# Mutating a minibinder against photosystem reaction center subunit H

The target was photosystem reaction center subunit H from an unclassified Bradyrhizobium, possibly a single domain of it.

Target sequence: MPSVKRHASKILNEYGEAQSELIGKAVVLTDGKAGTVENVWLDELHGLRVSIKGHDGRLPVSTIKLVGN

Starting binder sequence: SEEIEETLEEVKEKLDEMGVSPVQKPIVIYTVAVALAKAVNKELALEAAKKALEIIKEMAKIDPDNKEQYEEAAEALEEAIEELEEEIEEEES

This is the structural model for those sequences.
Amino acid sequence: MPSVKRHASKILNEYGEAQSELIGKAVVLTDGKAGTVENVWLDELHGLRVSIKGHDGRLPVSTIKLVGN
Amino acid sequence: SEEIEETLEEVKEKLDEMGVSPVQKPIVIYTVAVALAKAVNKELALEAAKKALEIIKEMAKIDPDNKEQYEEAAEALEEAIEELEEEIEEEES
């Protein structure tokens, strides 16, 4: 069925774009602090999230902003 | 099921092309597998999520240098399993 492949491709495209755009980049968090994106994670409940270098936990991609955009 | 399996093989190939880390590859593969099963029905999704959880927990034992990353993925799967079980119970009652 084309919908299964299309669904998987959409997920992978979103994941791949986030990895390419964010890993290694400086970002500003919602509390105003700066951090460096260490990794991008995909999980079933939360969708795309990032981990920040030196910090535990993962943040929604929607809560970070690239510095020097 | 055969369509999902073929699609997951293509996902594996794509992840290799993207150069994703060895720890992220199985996590992404199983997250996609659960998402695809969910499009079919919730009981299939629950089965897929439980299998993925077993595999991810085993990966944490085999690759302890990345244990924290596997355990975070397992935590997300456990939450997904709980939600699926609650939804299935609501439909059966």

All structures and binding changes described here are computational predictions, not experimental observations.

## Trial 1: valine 28 to isoleucine, glutamate 83 to lysine

Computed binding went down, and the starting design remained the reference. In the binder, Val28 on helix 2 had rested against the target's Tyr15, while Glu83 on helix 4 only grazed its Leu45. The variant could not be placed reliably on the target, so no new contacts were available to explain the decline.

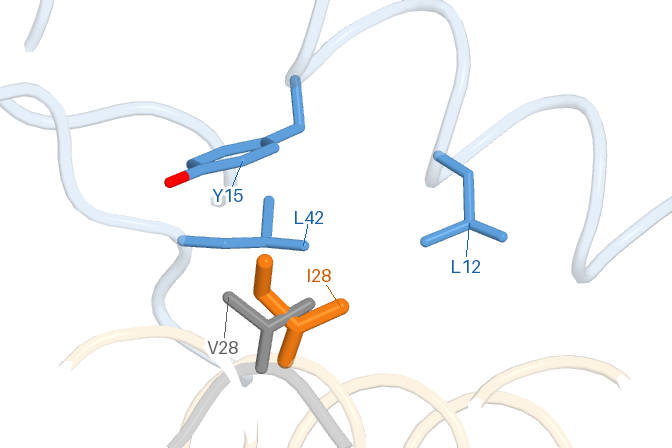
Valine 28 to isoleucine near Leu12, Tyr15 and Leu42, with the old side chain gray, the new one orange and target residues blue. Dashes in these pictures mark polar contacts in a single prediction; the discussion ignores those that don't recur across predictions.

## Trial 2: alanine 35 to isoleucine, glutamate 68 to lysine

This pair was predicted to stabilize the complex and became the reference. On helix 2, Ala35 had hardly reached the target, whereas isoleucine packed against its Ile11, Leu42 and Glu44. On helix 4, Glu68 had lacked a steady partner, but lysine formed a salt bridge with the target's Asp56. Fuller packing and complementary charge together probably outweighed the loss of three hydrogen bonds from the binder's Gln24.

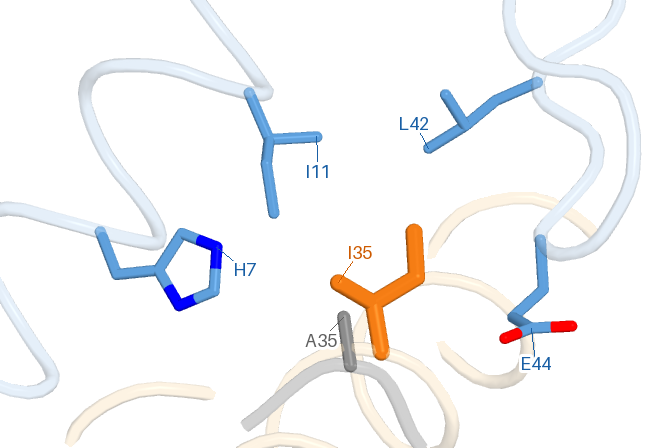
Alanine 35 to isoleucine beside the target's His7, Ile11, Leu42 and Glu44.

## Trial 3: lysine 38 to arginine, alanine 76 to serine

The mutations were predicted to be tolerated, with no real change in binding, and the reference stood. Arginine preserved the salt bridge from helix 2 to the target's Glu44. On helix 4, serine hydrogen-bonded to the target's Asp43 and Arg58, which alanine had only brushed. New hydrogen bonds need not bring a net gain, since polar groups give up water to form them.

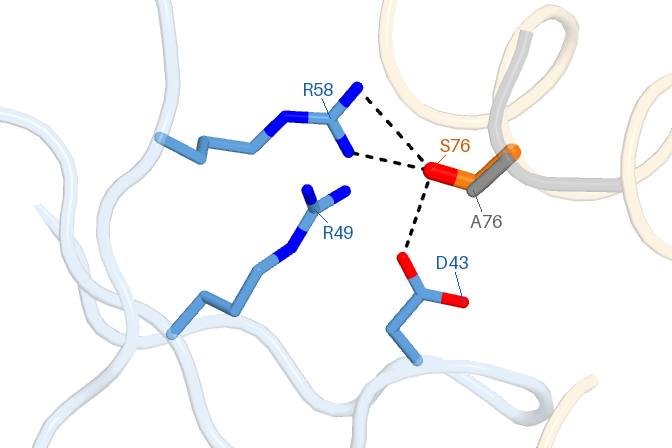
Alanine 76 to serine near the target's Asp43, Arg49 and Arg58.

## Trial 4: threonine 7 to isoleucine, isoleucine 35 to alanine

Computed binding fell sharply, and neither mutation was kept. Thr7 on helix 1 had lain against the target's Val4 and Lys5, and Ile35 against its Ile11, Leu42 and Glu44. The variant had no dependable binding pose. Shrinking residue 35 plausibly cost packing, but the starting design had docked with alanine there, so the threonine mutation may also have contributed.

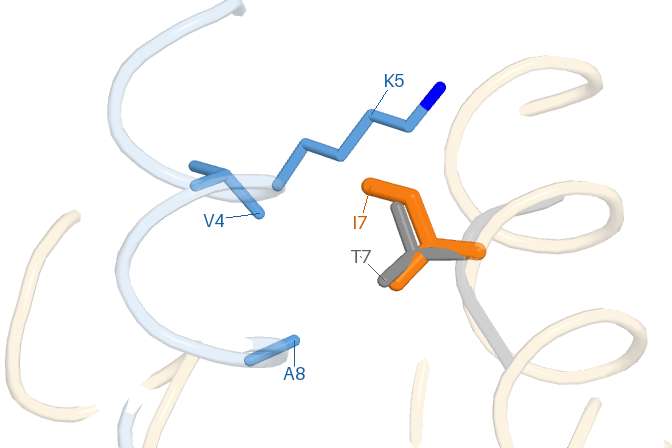
Threonine 7 to isoleucine beside the target's Val4, Lys5 and Ala8.

## Trial 5: glutamate 3 to valine, leucine 36 to alanine

These changes were expected to reduce affinity and were dropped. At the start of helix 1, valine kept glutamate's contact with the target's Val4 and added its Met1. On helix 2, Ala36 still met the target's Val4, His7 and Ala8, although a methyl group presumably covered them less fully than leucine had. Farther away, the salt bridge from the binder's Lys68 disappeared.

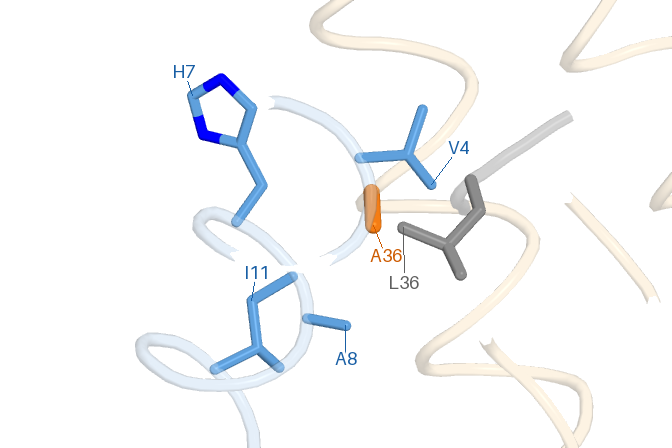
Leucine 36 to alanine facing the target's Val4, His7, Ala8 and Ile11.

## Trial 6: methionine 18 to valine, alanine 73 to valine

The two valines were predicted to be severely damaging, leaving the reference in place. Met18 on helix 1 had leaned on the target's Tyr15, and Ala73 on helix 4 lay just within reach of its Trp41. No trustworthy complex emerged. A shorter residue 18 may have fallen short of the tyrosine, or a bulkier residue 73 may have caused crowding.

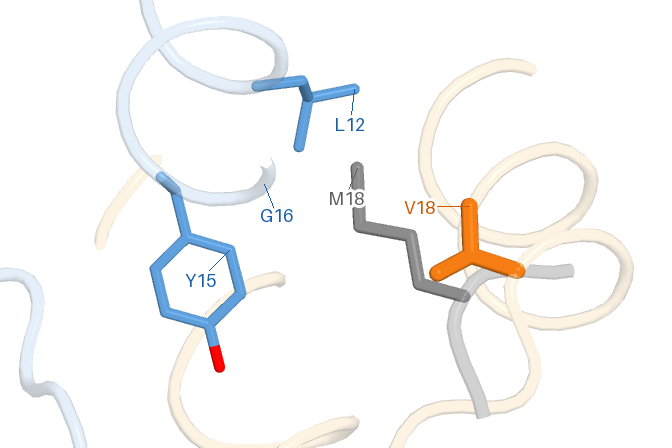
Methionine 18 to valine near the target's Leu12, Tyr15 and Gly16.

## Trial 7: valine 11 to isoleucine, glutamine 69 to isoleucine

Computed binding went down, so the pair was set aside. On helix 1, isoleucine retained valine's contact with the target's Leu12 and also reached its Ala8. On helix 4, Ile69 lay against the target's Trp41, as glutamine had. These contacts did not explain the decline, but added hydrophobicity was evidently not enough to help.

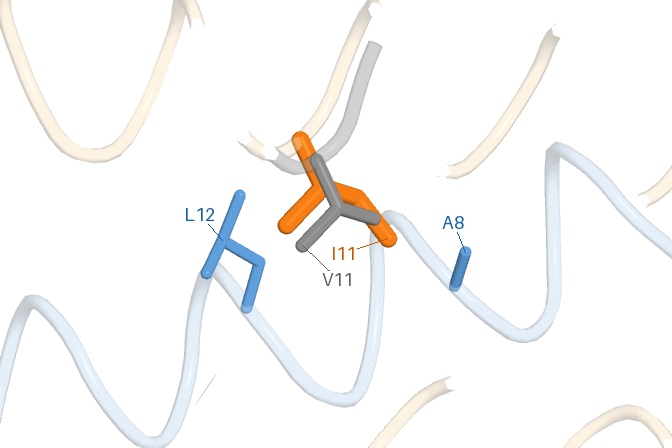
Valine 11 to isoleucine beside the target's Ala8 and Leu12.

## Trial 8: threonine 31 to histidine, lysine 68 to asparagine

The model predicted a strong destabilization of the complex, and the reference was retained. Histidine on helix 2 met the same target residues as threonine: Leu42, Asp43 and Glu44. Its ring may have fitted that stretch less well, as the binder's nearby Val34 lost contact with Glu44. Meanwhile, the short, neutral Asn68 gave up the salt bridge to the target's Asp56 and found no lasting substitute.

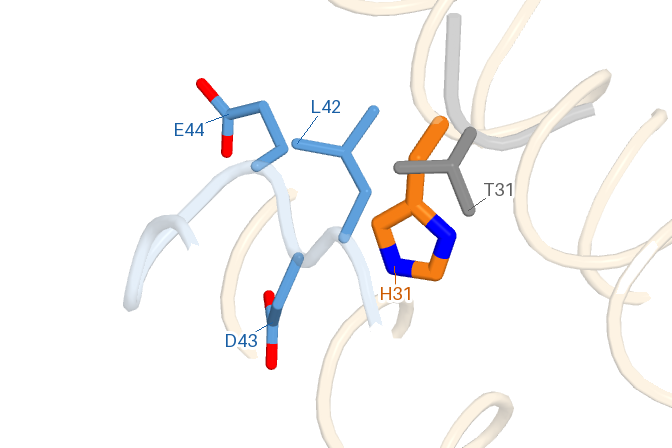
Threonine 31 to histidine against the target's Leu42, Asp43 and Glu44.

## Trial 9: valine 32 to arginine, alanine 73 to methionine

A large drop in affinity was expected, and both mutations were discarded. Val32 on helix 2 had lightly touched the target's Ile11 and Leu42, and Ala73 its Trp41. The variant's placement was too uncertain to interpret. Arginine would have brought a bulky, charged group to a hydrophobic patch, and methionine may have lacked room.

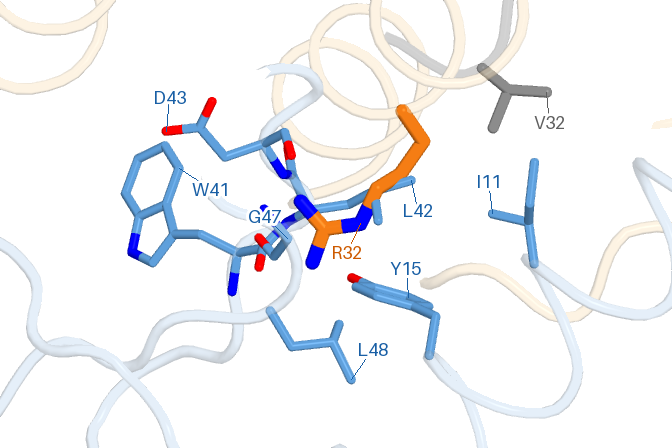
Valine 32 to arginine, laid onto the earlier design's pose, near the target's Ile11, Tyr15, Trp41 and Leu42.

## Trial 10: threonine 7 to isoleucine, alanine 73 to tryptophan

Computed binding dropped steeply, and the reference was unchanged. With no credible pose, it was unclear what replaced the contacts of Thr7 with the target's Val4 and Lys5, or of Ala73 with its Trp41. Three larger residues at position 73 had now accompanied large predicted losses, suggesting tight space there. Each came with a second mutation, however, and Ile7 had itself appeared in an earlier loss.

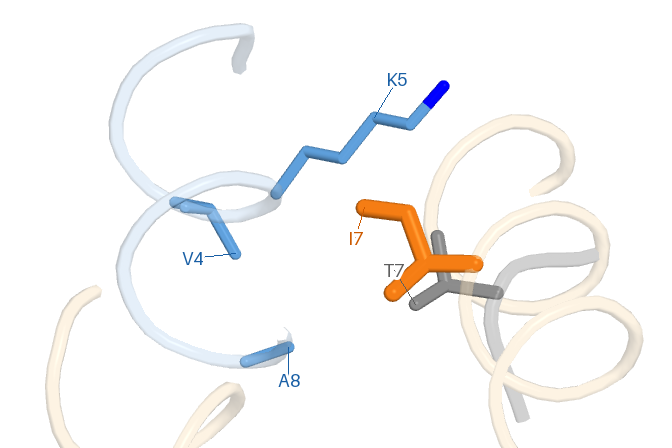
Threonine 7 to isoleucine near the target's Val4, Lys5 and Ala8.

## Trial 11: glutamate 6 to arginine, lysine 14 to phenylalanine

These helix 1 mutations were predicted to be damaging and were not adopted. Residue 6 had no persistent target contact with either charge. Phenylalanine packed against the target's Leu12, as lysine had, so the aromatic ring gained no new partner while giving up a polar tip. The contacts offered no firmer explanation.

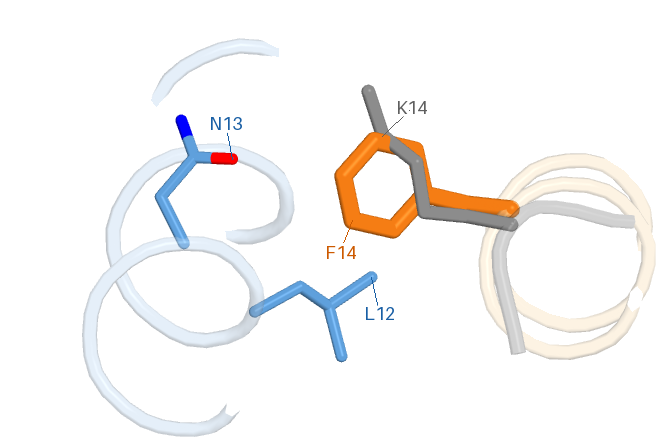
Lysine 14 to phenylalanine beside the target's Leu12 and Asn13.

## Trial 12: lysine 14 to arginine, glutamate 83 to histidine

Computed binding went up, making this variant the reference. Arginine kept the packing against the target's Leu12 and added hydrogen bonds to its Ser9 and Asn13. Its hydrocarbon stem and guanidinium tip seemed well matched to a leucine flanked by polar residues. His83 contacted the target's Leu45, as glutamate had in the previous reference, and the binder's Glu79 joined it there. Either mutation could have contributed.

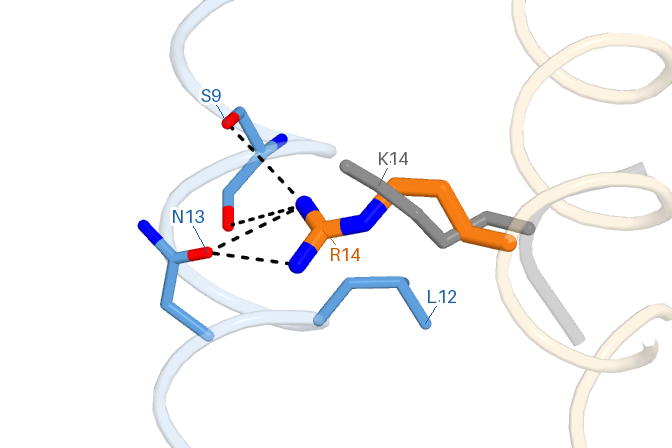
Lysine 14 to arginine among the target's Ser9, Leu12 and Asn13.

## Trial 13: lysine 68 to tyrosine, glutamine 69 to histidine

The pair was predicted to destabilize the complex and was not carried forward. Tyrosine only skimmed the target's Asp56 and Gly57, where lysine had made a salt bridge. Histidine packed against the target's Trp41 more fully than glutamine did in this reference, and the binder's Gln24 regained its hydrogen bonds. Those gains apparently could not offset the lost charge pair and other contacts lost along helix 4.

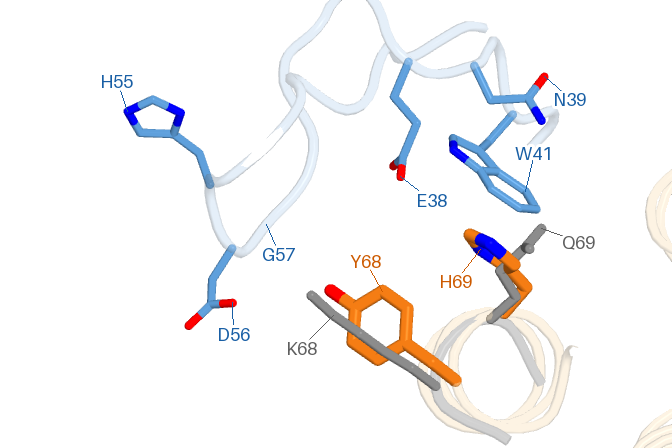
Lysine 68 to tyrosine and glutamine 69 to histidine near the target's Asn39, Trp41, Asp56 and Gly57.

## Trial 14: arginine 14 to serine, leucine 36 to methionine

Affinity was expected to fall, and the reference held. Serine lost arginine's hydrogen bonds to the target's Ser9 and Asn13 and scarcely reached its Leu12. Methionine kept leucine's contacts with the target's Val4 and Ala8 but not His7. The binder's Glu3 and Thr7 also lost contact with Val4, suggesting a looser grip on the target helix.

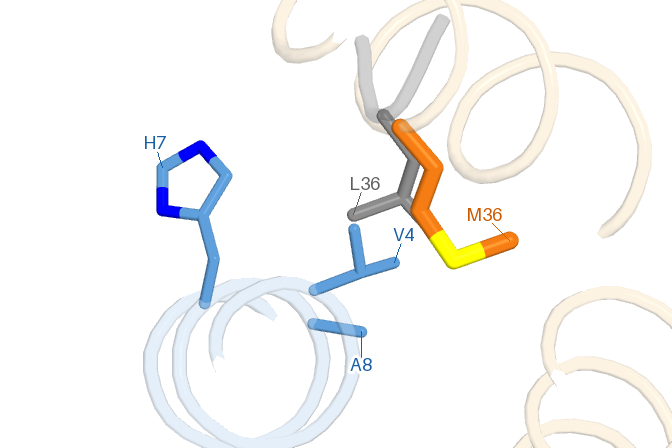
Leucine 36 to methionine facing the target's Val4, His7 and Ala8.

## Trial 15: glutamate 3 to lysine, glutamine 69 to leucine

Computed binding declined, and neither mutation was retained. Lys3 made only glancing contact with the target's Val4, against which glutamate had packed. Leu69 packed against the target's Trp41, but the binder's Met18 lost its contact with the target's Tyr15. Isoleucine, histidine and leucine at position 69 had all met the tryptophan without a predicted gain, though always alongside another mutation.

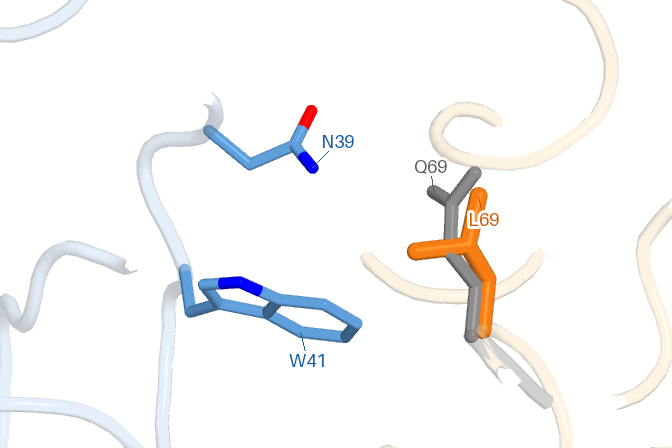
Glutamine 69 to leucine beside the target's Asn39 and Trp41.

## Trial 16: glutamate 72 to methionine, alanine 76 to serine

These helix 4 mutations were expected to enhance affinity, and the variant became the reference. Methionine kept glutamate's packing against the target's Trp41 and Arg58, added Gly57, and made a backbone hydrogen bond with Arg58. Its flexible, nonpolar chain probably suited the tryptophan ring and arginine stem. Ser76 hydrogen-bonded to the target's Asp43, Arg49 and Arg58, where alanine had made little contact. Serine had appeared earlier in a neutral pair, so methionine or the combination may have mattered more.

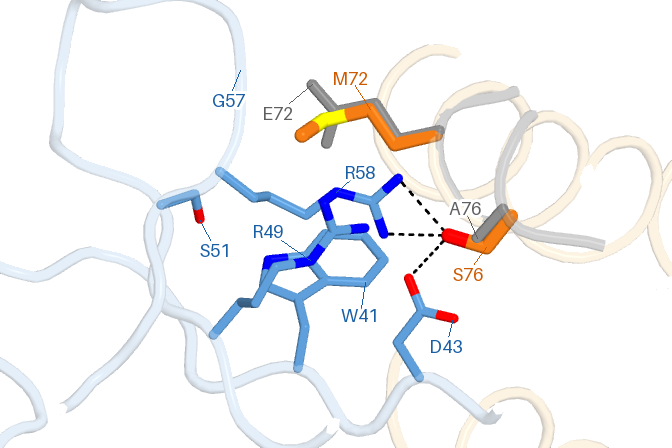
Glutamate 72 to methionine and alanine 76 to serine near the target's Trp41, Asp43, Arg49, Gly57 and Arg58.

## Trial 17: threonine 31 to alanine, methionine 72 to glutamate

The changes were predicted to be highly damaging and were rejected. Ala31 kept threonine's contact with the target's Leu42 but exchanged Asp43 for Glu44. Glu72 formed a salt bridge with the target's Arg58, yet lost methionine's packing and backbone hydrogen bond, and the binder's Ser76 no longer bonded to that arginine. The charge pair seemingly could not compensate, although the two mutations' shares were unresolved.

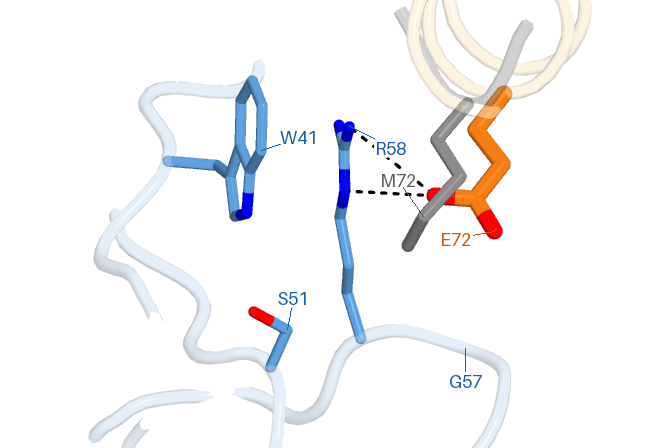
Methionine 72 to glutamate among the target's Trp41, Ser51, Gly57 and Arg58.

## The final design

The best design came from trial 16, with a confidently modelled interface and computed binding far above that of the start. It carried Arg14, Ile35, Lys68, Met72, Ser76 and His83.

Final binder sequence: SEEIEETLEEVKERLDEMGVSPVQKPIVIYTVAVILAKAVNKELALEAAKKALEIIKEMAKIDPDNKKQYEMAAESLEEAIEHLEEEIEEEES

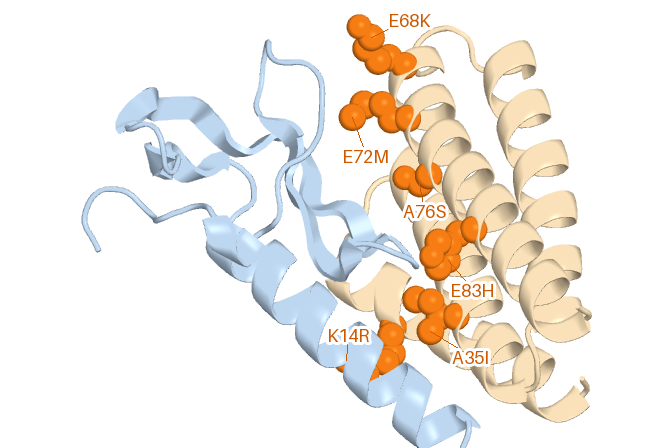
The final complex, with the target pale blue, the binder pale orange and side chains that differ from the start as orange spheres.

## What this target wants from a binder

Because mutations came in pairs, the preferences at single positions are inferences. Along the target helix, the predictions favored nonpolar packing: binder Leu36 against target Val4, His7 and Ala8, with binder Val11, Leu15, Met18 and Val28 covering target Leu12 and Tyr15. Binder Ile35 spanned target Ile11 and Leu42, and the compact Thr31 lay along target Leu42 and Asp43. Position 14 did best with arginine, which covered target Leu12 while hydrogen-bonding to Asn13.

On the target's strands and loops, the predictions favored methionine at binder position 72, against Trp41 and Arg58, and a small hydroxyl-bearing residue at 76, among Asp43, Arg49 and Arg58. Binder His83 rested on target Leu45. Opposite charges paired at three sites: binder Lys68 with target Asp56, binder Lys38 with target Glu44, and binder Glu10 with target Lys5.

The predictions argued against enlarging Ala73, placing arginine at 32, shortening residues 14, 18, 35 or 36, and removing the positive charge at 68. They also favored keeping Thr7, Thr31 and Gln69, where none of the replacements tried was part of a computed gain.